The binder covers a patch of β-strands and neighbouring loops on bacterial L-ectoine synthase, where exposed backbone and hydrophobic side chains lie among charged ones. Structures and changes in binding are all computed here, and none has been checked by measurement.

Target sequence: MIVREVSEVEGTRSDASGDGWRSRRLLTRADGMGFTITDTTLRPGMEADLWYRNHLEACYCLEGEMQVEDLETGQVHRVGPGTLYALDRHDRHRVRVLAPTRLICVFAPALGGDETHDEHGGYPRAGP

Starting binder, a 64-residue minibinder: GSSSSEDDEQRYWRLLAEVFFRRRRERARALGLDPSDYRYLFTKEEQAEFMRDVKAEARRLLRQ

Computed backbone of the complex, before any changes:
């Protein structure tokens, strides 16, 4: 049984951040669950094109307001509290954050825990 | 016009984002700050006021 407070990951390798985002990885590959759960915060004004080629991702919004654009279809989806979106086909998408936003995100397969996005807006494949 | 409610909704979301990011950049510049520096903005009150103005402009543009 694993029990972990978000404060335990803060300031560690599992607390990754970039321009306008912070991802606190509550489960990582080393935990052996087969998936990762993150507590992710996004700041208003963050905009990014993302493509998770090596992982499926689902995100559940707890607070905030953002838009997710499907870059294949051009469809824009509003995401607010209680909205889930899932990139079930490794969808290329654009995120636009309009308010302070908090998401619970699930990645399968799991992340190593210290990844930042690569040049294509995705996480690298797990190393050998 | 001939816009459907779905087309109008899509156009509204696009306008909302465009107005939001433009006004945000303008506000950062007026304060002498880098738009990518998120530390200086958005108390709850500031966010609410900013979003009211953004939504009002987006709705006005939608009618054009």
């Amino acid at each position: 049984m694993i029990v972990r407070e978000v404060s335990e990951v803060e300031g560690t390798r599992s607390d990754a951040s970039g321009d306008g985002w912070r991802s606190r990885r509550l489960l990582t590959r080393a935990d052996g669950m087969g998936f990762t759960i993150t507590d992710t915060t996004l700041r208003p004004g963050m905009e990014a094109d993302l493509w998770y080629r090596n992982h499926l991702e689902a995100c559940y919004c707890l607070e905030g307001e953002m838009q997710v654009e499907d870059l294949e279809t051009g469809q824009v989806h509003r995401v607010g509290p209680g909205t889930l979106y899932a990139l079930d086909r490794h969808d290329r998408h654009r995120v636009r954050v309009l308010a302070p936003t908090r998401l619970i995100c699930v990645f399968a397969p799991a992340l190593g825990g210290d990844e930042t996005h690569d040049e294509h807006g995705g996480y690298p494949r797990a190393g050998p | 016009g001939s816009s459907s409610s779905e087309d109008d909704e899509q156009r509204y979301w696009r306008l909302l984002a465009e107005v939001f990011f433009r006004r945000r950049r303008e506000r950062a510049r007026a304060l002498g700050l880098d738009p990518s520096d998120y530390r200086y903005l958005f108390t709850k009150e500031e966010q609410a006021e900013f979003m009211r103005d953004v939504k009002a402009e987006a709705r006005r543009l939608l009618r054009q």

Most of the starting contacts come from the binder's first helix, which runs from the target's G74, Q75 and V76 past L98 to P44 and G45. A binder loop reaches the target's D19, G20 and R43, and the second helix meets L98 and P100. Each round makes replacements in the working design, the best so far, and is compared with it.

Q: What does R24T+S36H do, in the first helix and the loop?

A: It brings a large predicted loss. The binder's R24 lay against the target's P44 and G45 and hydrogen-bonded to the P44 backbone, while S36 had no stable contact. Threonine may be too short for that role, but the variant cannot be placed reliably on the target.

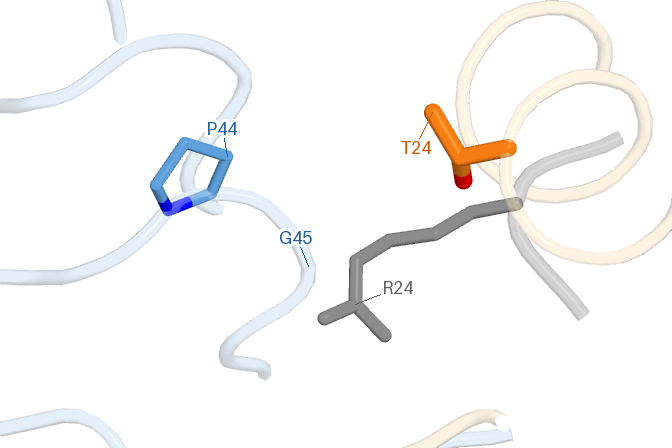
R24T near P44 and G45, with the old side chain gray, the new one orange and target residues blue. The close-ups each come from a single predicted structure, whose polar contacts are dashed; the description keeps to bonds found in a majority of the models.

Q: How does R14Y+M51P fare, with a replacement in each helix?

A: It underperforms badly in silico. The binder's R14 formed a salt bridge with the target's E69, hydrogen-bonded to the G74 backbone and rested on V76; M51 only grazed L98. Tyrosine lacks the charge and proline tends to break helices, so either could explain why no dependable pose emerges.

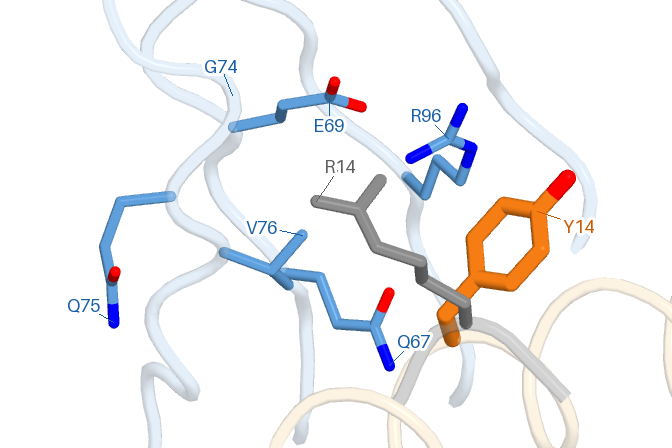
R14Y laid onto the earlier pose, near target E69, G74 and V76.

Q: What about R14E+F21M, both in the first helix?

A: Predicted affinity decreases sharply, and the pose is uncertain. Glutamate would bring a negative charge toward the target's E69. Methionine replaces the flat ring of the binder's F21, which covered target G45, M46, E47 and R96, with a flexible chain.

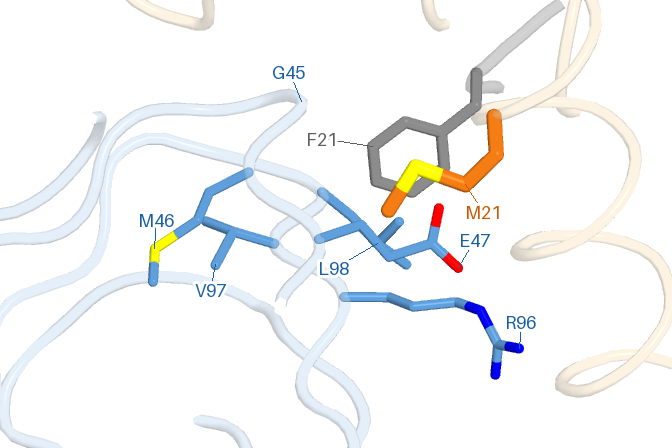
F21M beside target G45, M46, E47 and R96.

Q: How does Q10E+F21Y compare?

A: By the model, it is far less likely to bind. The binder's Q10 sat against target Q75 and V76 and hydrogen-bonded to the V76 backbone. Glutamate loses the amide's hydrogen-bond donor, while tyrosine adds a hydroxyl that position 21 may not accommodate. No trustworthy pose is available to test either idea.

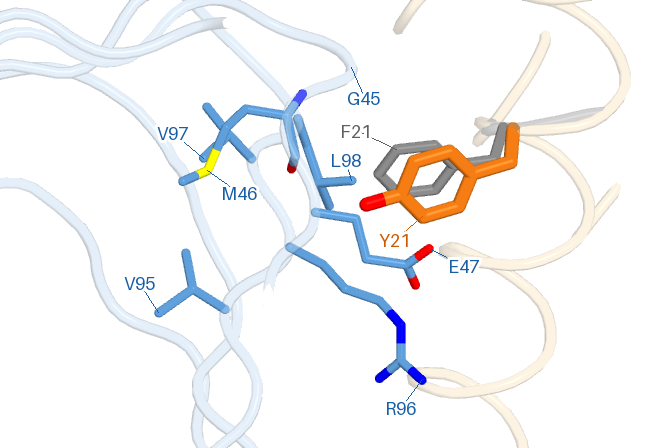
F21Y laid onto the earlier pose, near target G45, E47 and R96.

Q: What follows from R14N+F21I?

A: It is a much poorer predicted binder, with no settled placement. Asparagine lacks arginine's reach and charge toward the target's E69, and branched isoleucine probably cannot lie over G45 as a ring does.

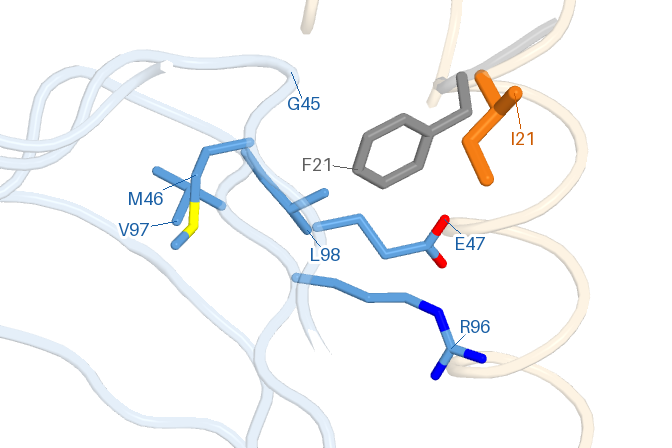
F21I laid onto the earlier pose, near target G45, E47 and R96.

Q: And A17S+F20M, a turn apart in the first helix?

A: The predicted loss is large. The binder's A17 brushed target Q67, R96 and L98, and F20 rested on P44 and L98. Adding polarity and removing a ring might both weaken this packing, though the new pose is too uncertain to tell.

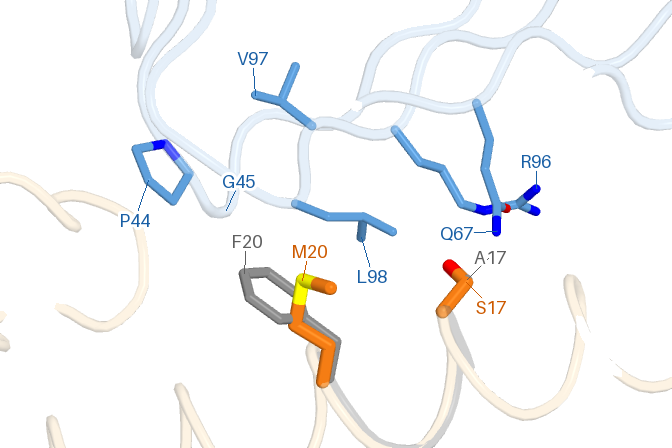
A17S+F20M laid onto the earlier pose, near target P44, Q67, R96 and L98.

Q: What happens with F21L+F42M, in the first helix and the loop?

A: The variant underperforms heavily in silico and finds no reliable pose. The binder's F42 made no lasting target contact, which casts suspicion on F21L: hydrophobicity alone may not replace the ring's fit over target G45. An effect of F42M on the binder's fold remains possible.

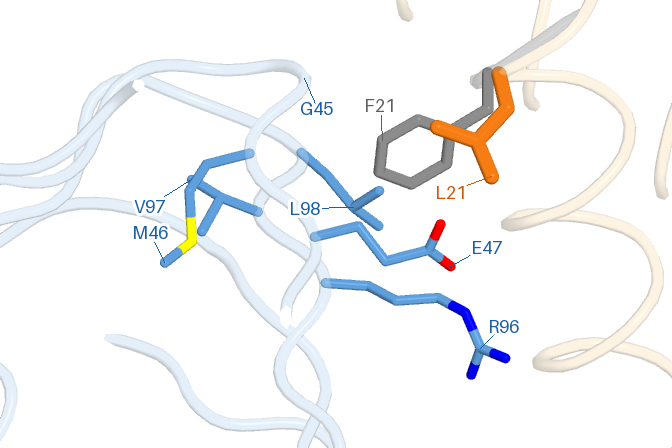
F21L laid onto the earlier pose, near target G45, E47 and R96.

Q: How does W13Q+Y40M do, again in the first helix and the loop?

A: It is a better predicted binder and becomes the working design. Like tryptophan, the binder's Q13 touches target V76 and R78 and has a backbone hydrogen bond with Q67, but it also hydrogen-bonds to Q67 through its side chain. An amide plausibly suits this partly polar spot. Position 40 stays off the target, though its contribution cannot be separated. The gain comes despite the loss of the binder's R14 salt bridge to E69.

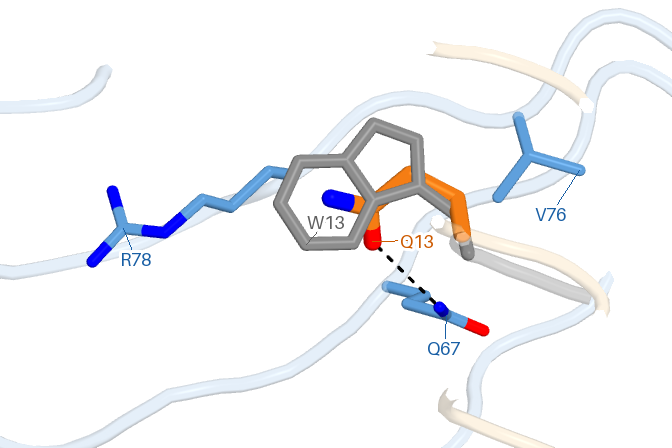
W13Q beside target Q67, V76 and R78.

Q: What does R24E+M51P do to this working design?

A: Predicted affinity decreases steeply, leaving no credible pose. Glutamate cannot donate the hydrogen bond that the binder's R24 made to the target's P44 backbone. Proline removes M51, now resting on target L98, and may again distort the second helix.

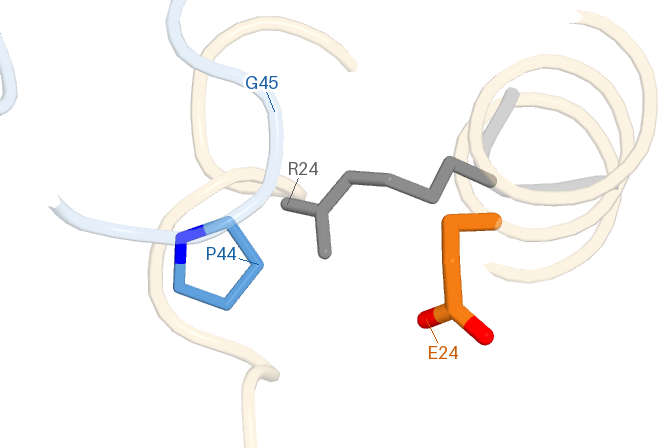
R24E laid onto the earlier pose, near target P44 and G45.

Q: What about Q47S+M51L, both in the second helix?

A: It outperforms the working design in silico and takes its place. The binder's S47 still touches target P100 but gives up glutamine's hydrogen bond to the L98 backbone. L51 lies against L98, as methionine did. The less flexible leucine may fit more snugly, but the contacts do not really explain the gain.

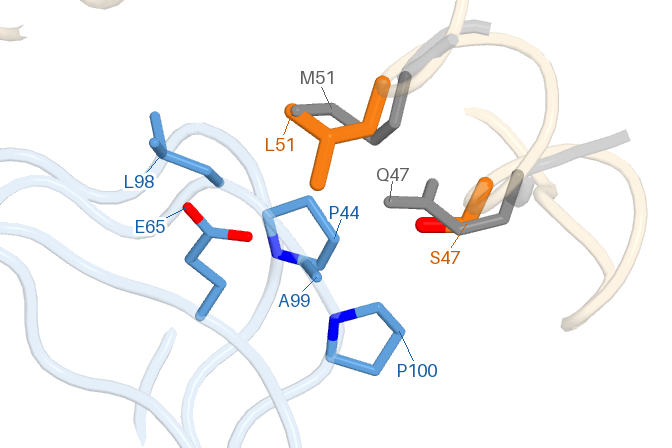
Q47S+M51L near target L98 and P100.

Q: How does R24K+Y38K fare, in the first helix and the loop?

A: Predicted affinity is essentially unchanged, so the working design stays. The binder's K24 keeps arginine's contact with target G45. K38 retains D19, leaves G20 and R43, and forms a backbone-to-backbone hydrogen bond with M46. The binder's R39 gains a salt bridge to D19, but its D37 comes near that same negative charge, so the effects may cancel.

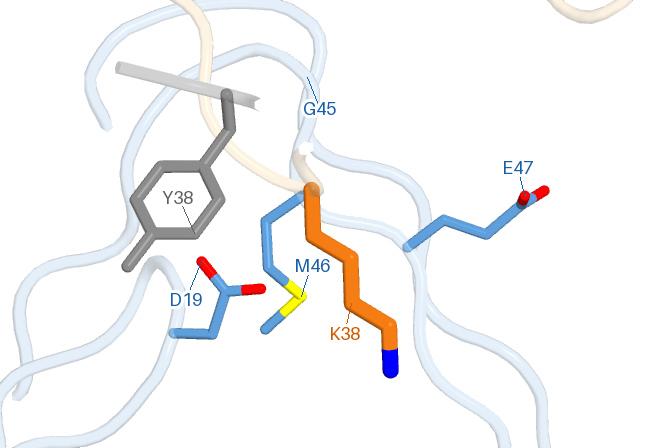
Y38K near target D19 and M46, with the old binder laid onto the new pose.

Q: And S2P+K44D, early in each helix?

A: There is no clear predicted gain or loss, and neither replacement is kept. Binder position 2 remains away from the target. D44 only skims target R43 and P100, apparently too lightly for its charge to help.

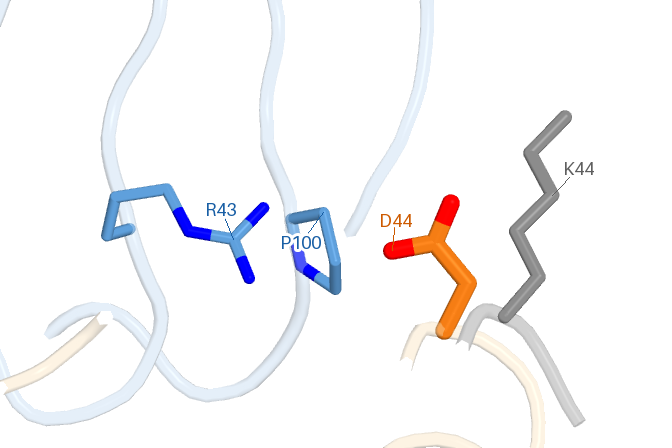
K44D near target R43 and P100.

Q: What comes of S36A+L51F, in the loop and the second helix?

A: The model makes it less likely to bind. Binder position 36 has no stable contact either way. F51 keeps target L98 and extends onto E65, while the working design's salt bridge from K55 to E65 disappears. The larger ring may crowd out that pairing.

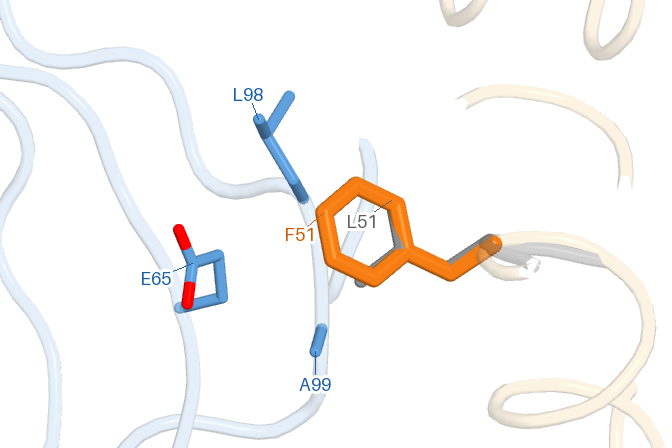
L51F beside target E65 and L98.

Q: How does R14N+K55E compare?

A: It gives a predicted loss. The binder's N14 loses the hydrogen bond to the target's G74 backbone and hardly reaches V76. E55 trades the salt bridge with target E65 for one with R78, and the binder's L16 and F20 slip off L98 and P44, respectively. The new charge pair seems insufficient compensation.

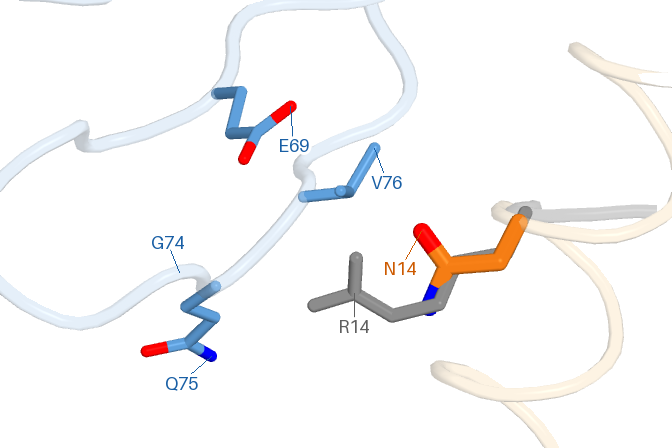
R14N near target G74 and V76.

Q: What does R14F+L51F do?

A: It is a poorer predicted binder. The binder's F14 still covers target V76, but its ring cannot hydrogen-bond to G74. F51 again spreads onto E65. Both variants containing L51F fall behind, which suggests, without proving, that leucine is the better size.

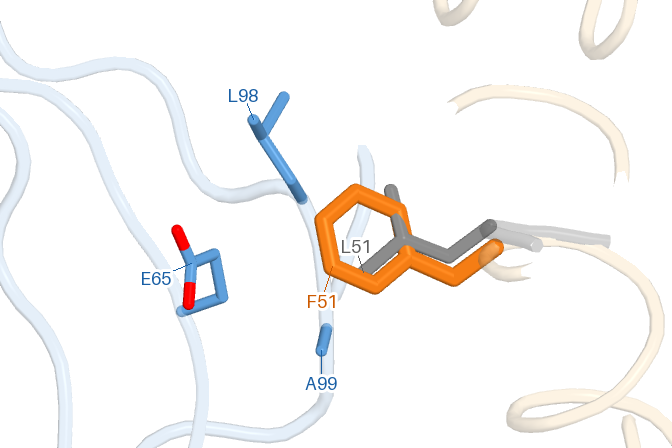
L51F next to target E65 and L98.

Q: What happens with F21G+L51N, one in each helix?

A: Predicted affinity decreases greatly. Without the ring, binder position 21 loses target G45 and R96 and only brushes E47. N51 still meets L98, but puts a polar group against a hydrophobic one. The binder shifts: F20 and R24 move onto target R96 and E47, as if filling the gap, and Q10 loses Q75 and V76.

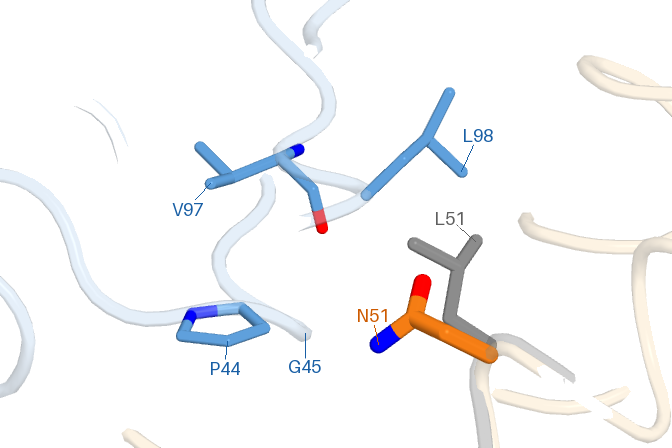
L51N near target L98, with the old binder laid onto the new pose.

Q: How does Q13L+Y38F fare, in the first helix and the loop?

A: It performs about equally in silico and is not adopted. The binder's L13 keeps target V76 and the backbone hydrogen bond with Q67, but loses the side-chain bond. F38 holds tyrosine's contacts, adds G45 and M46, and gains a backbone hydrogen bond with R43. These changes may offset each other.

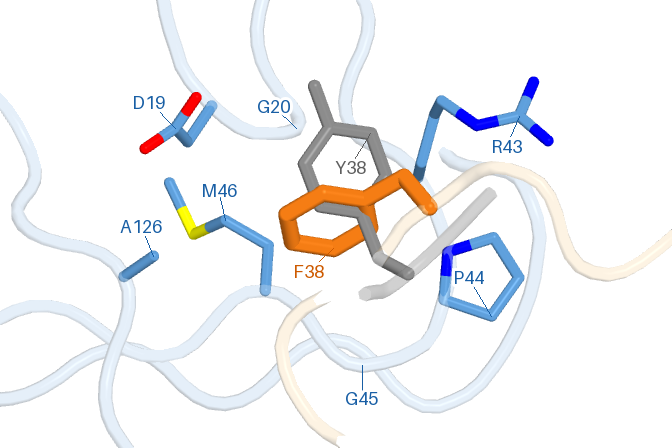
Y38F near target D19, G20, R43, G45 and M46.

The best design carries W13Q+Y40M+Q47S+M51L. It is a far better predicted binder than the start, with a confidently modelled interface.

Final sequence: GSSSSEDDEQRYQRLLAEVFFRRRRERARALGLDPSDYRMLFTKEESAEFLRDVKAEARRLLRQ

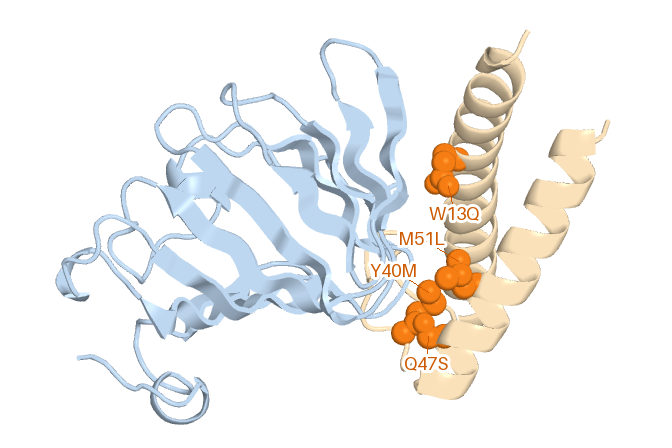
The final complex, with the target pale blue, the binder pale orange and side chains that differ from the start as orange spheres.

Replacements always came in pairs, so preferences at single positions are inferences. The predictions favor an aromatic centre on the first helix: F21 over the target's G45, E47 and R96, and F20 against P44 and L98. Every variant that replaced either ring suffered a large predicted loss. Further along, they favor hydrogen-bond donors for the target's exposed backbone, with Q10 at V76 and the long R14 at G74. Glutamine suits position 13 beside target Q67, although leucine is tolerated together with Y38F.

On the second helix, the predictions favor S47 by the target's P100, a medium-sized hydrophobic L51 on L98, and a positive K55 facing E65. Position 24 appears to need a long, positive side chain, while loop position 38 accepts tyrosine, phenylalanine or lysine in the combinations tried. They disfavor replacing F20, F21 or R14, putting threonine or glutamate at 24, and putting proline, phenylalanine or asparagine at 51.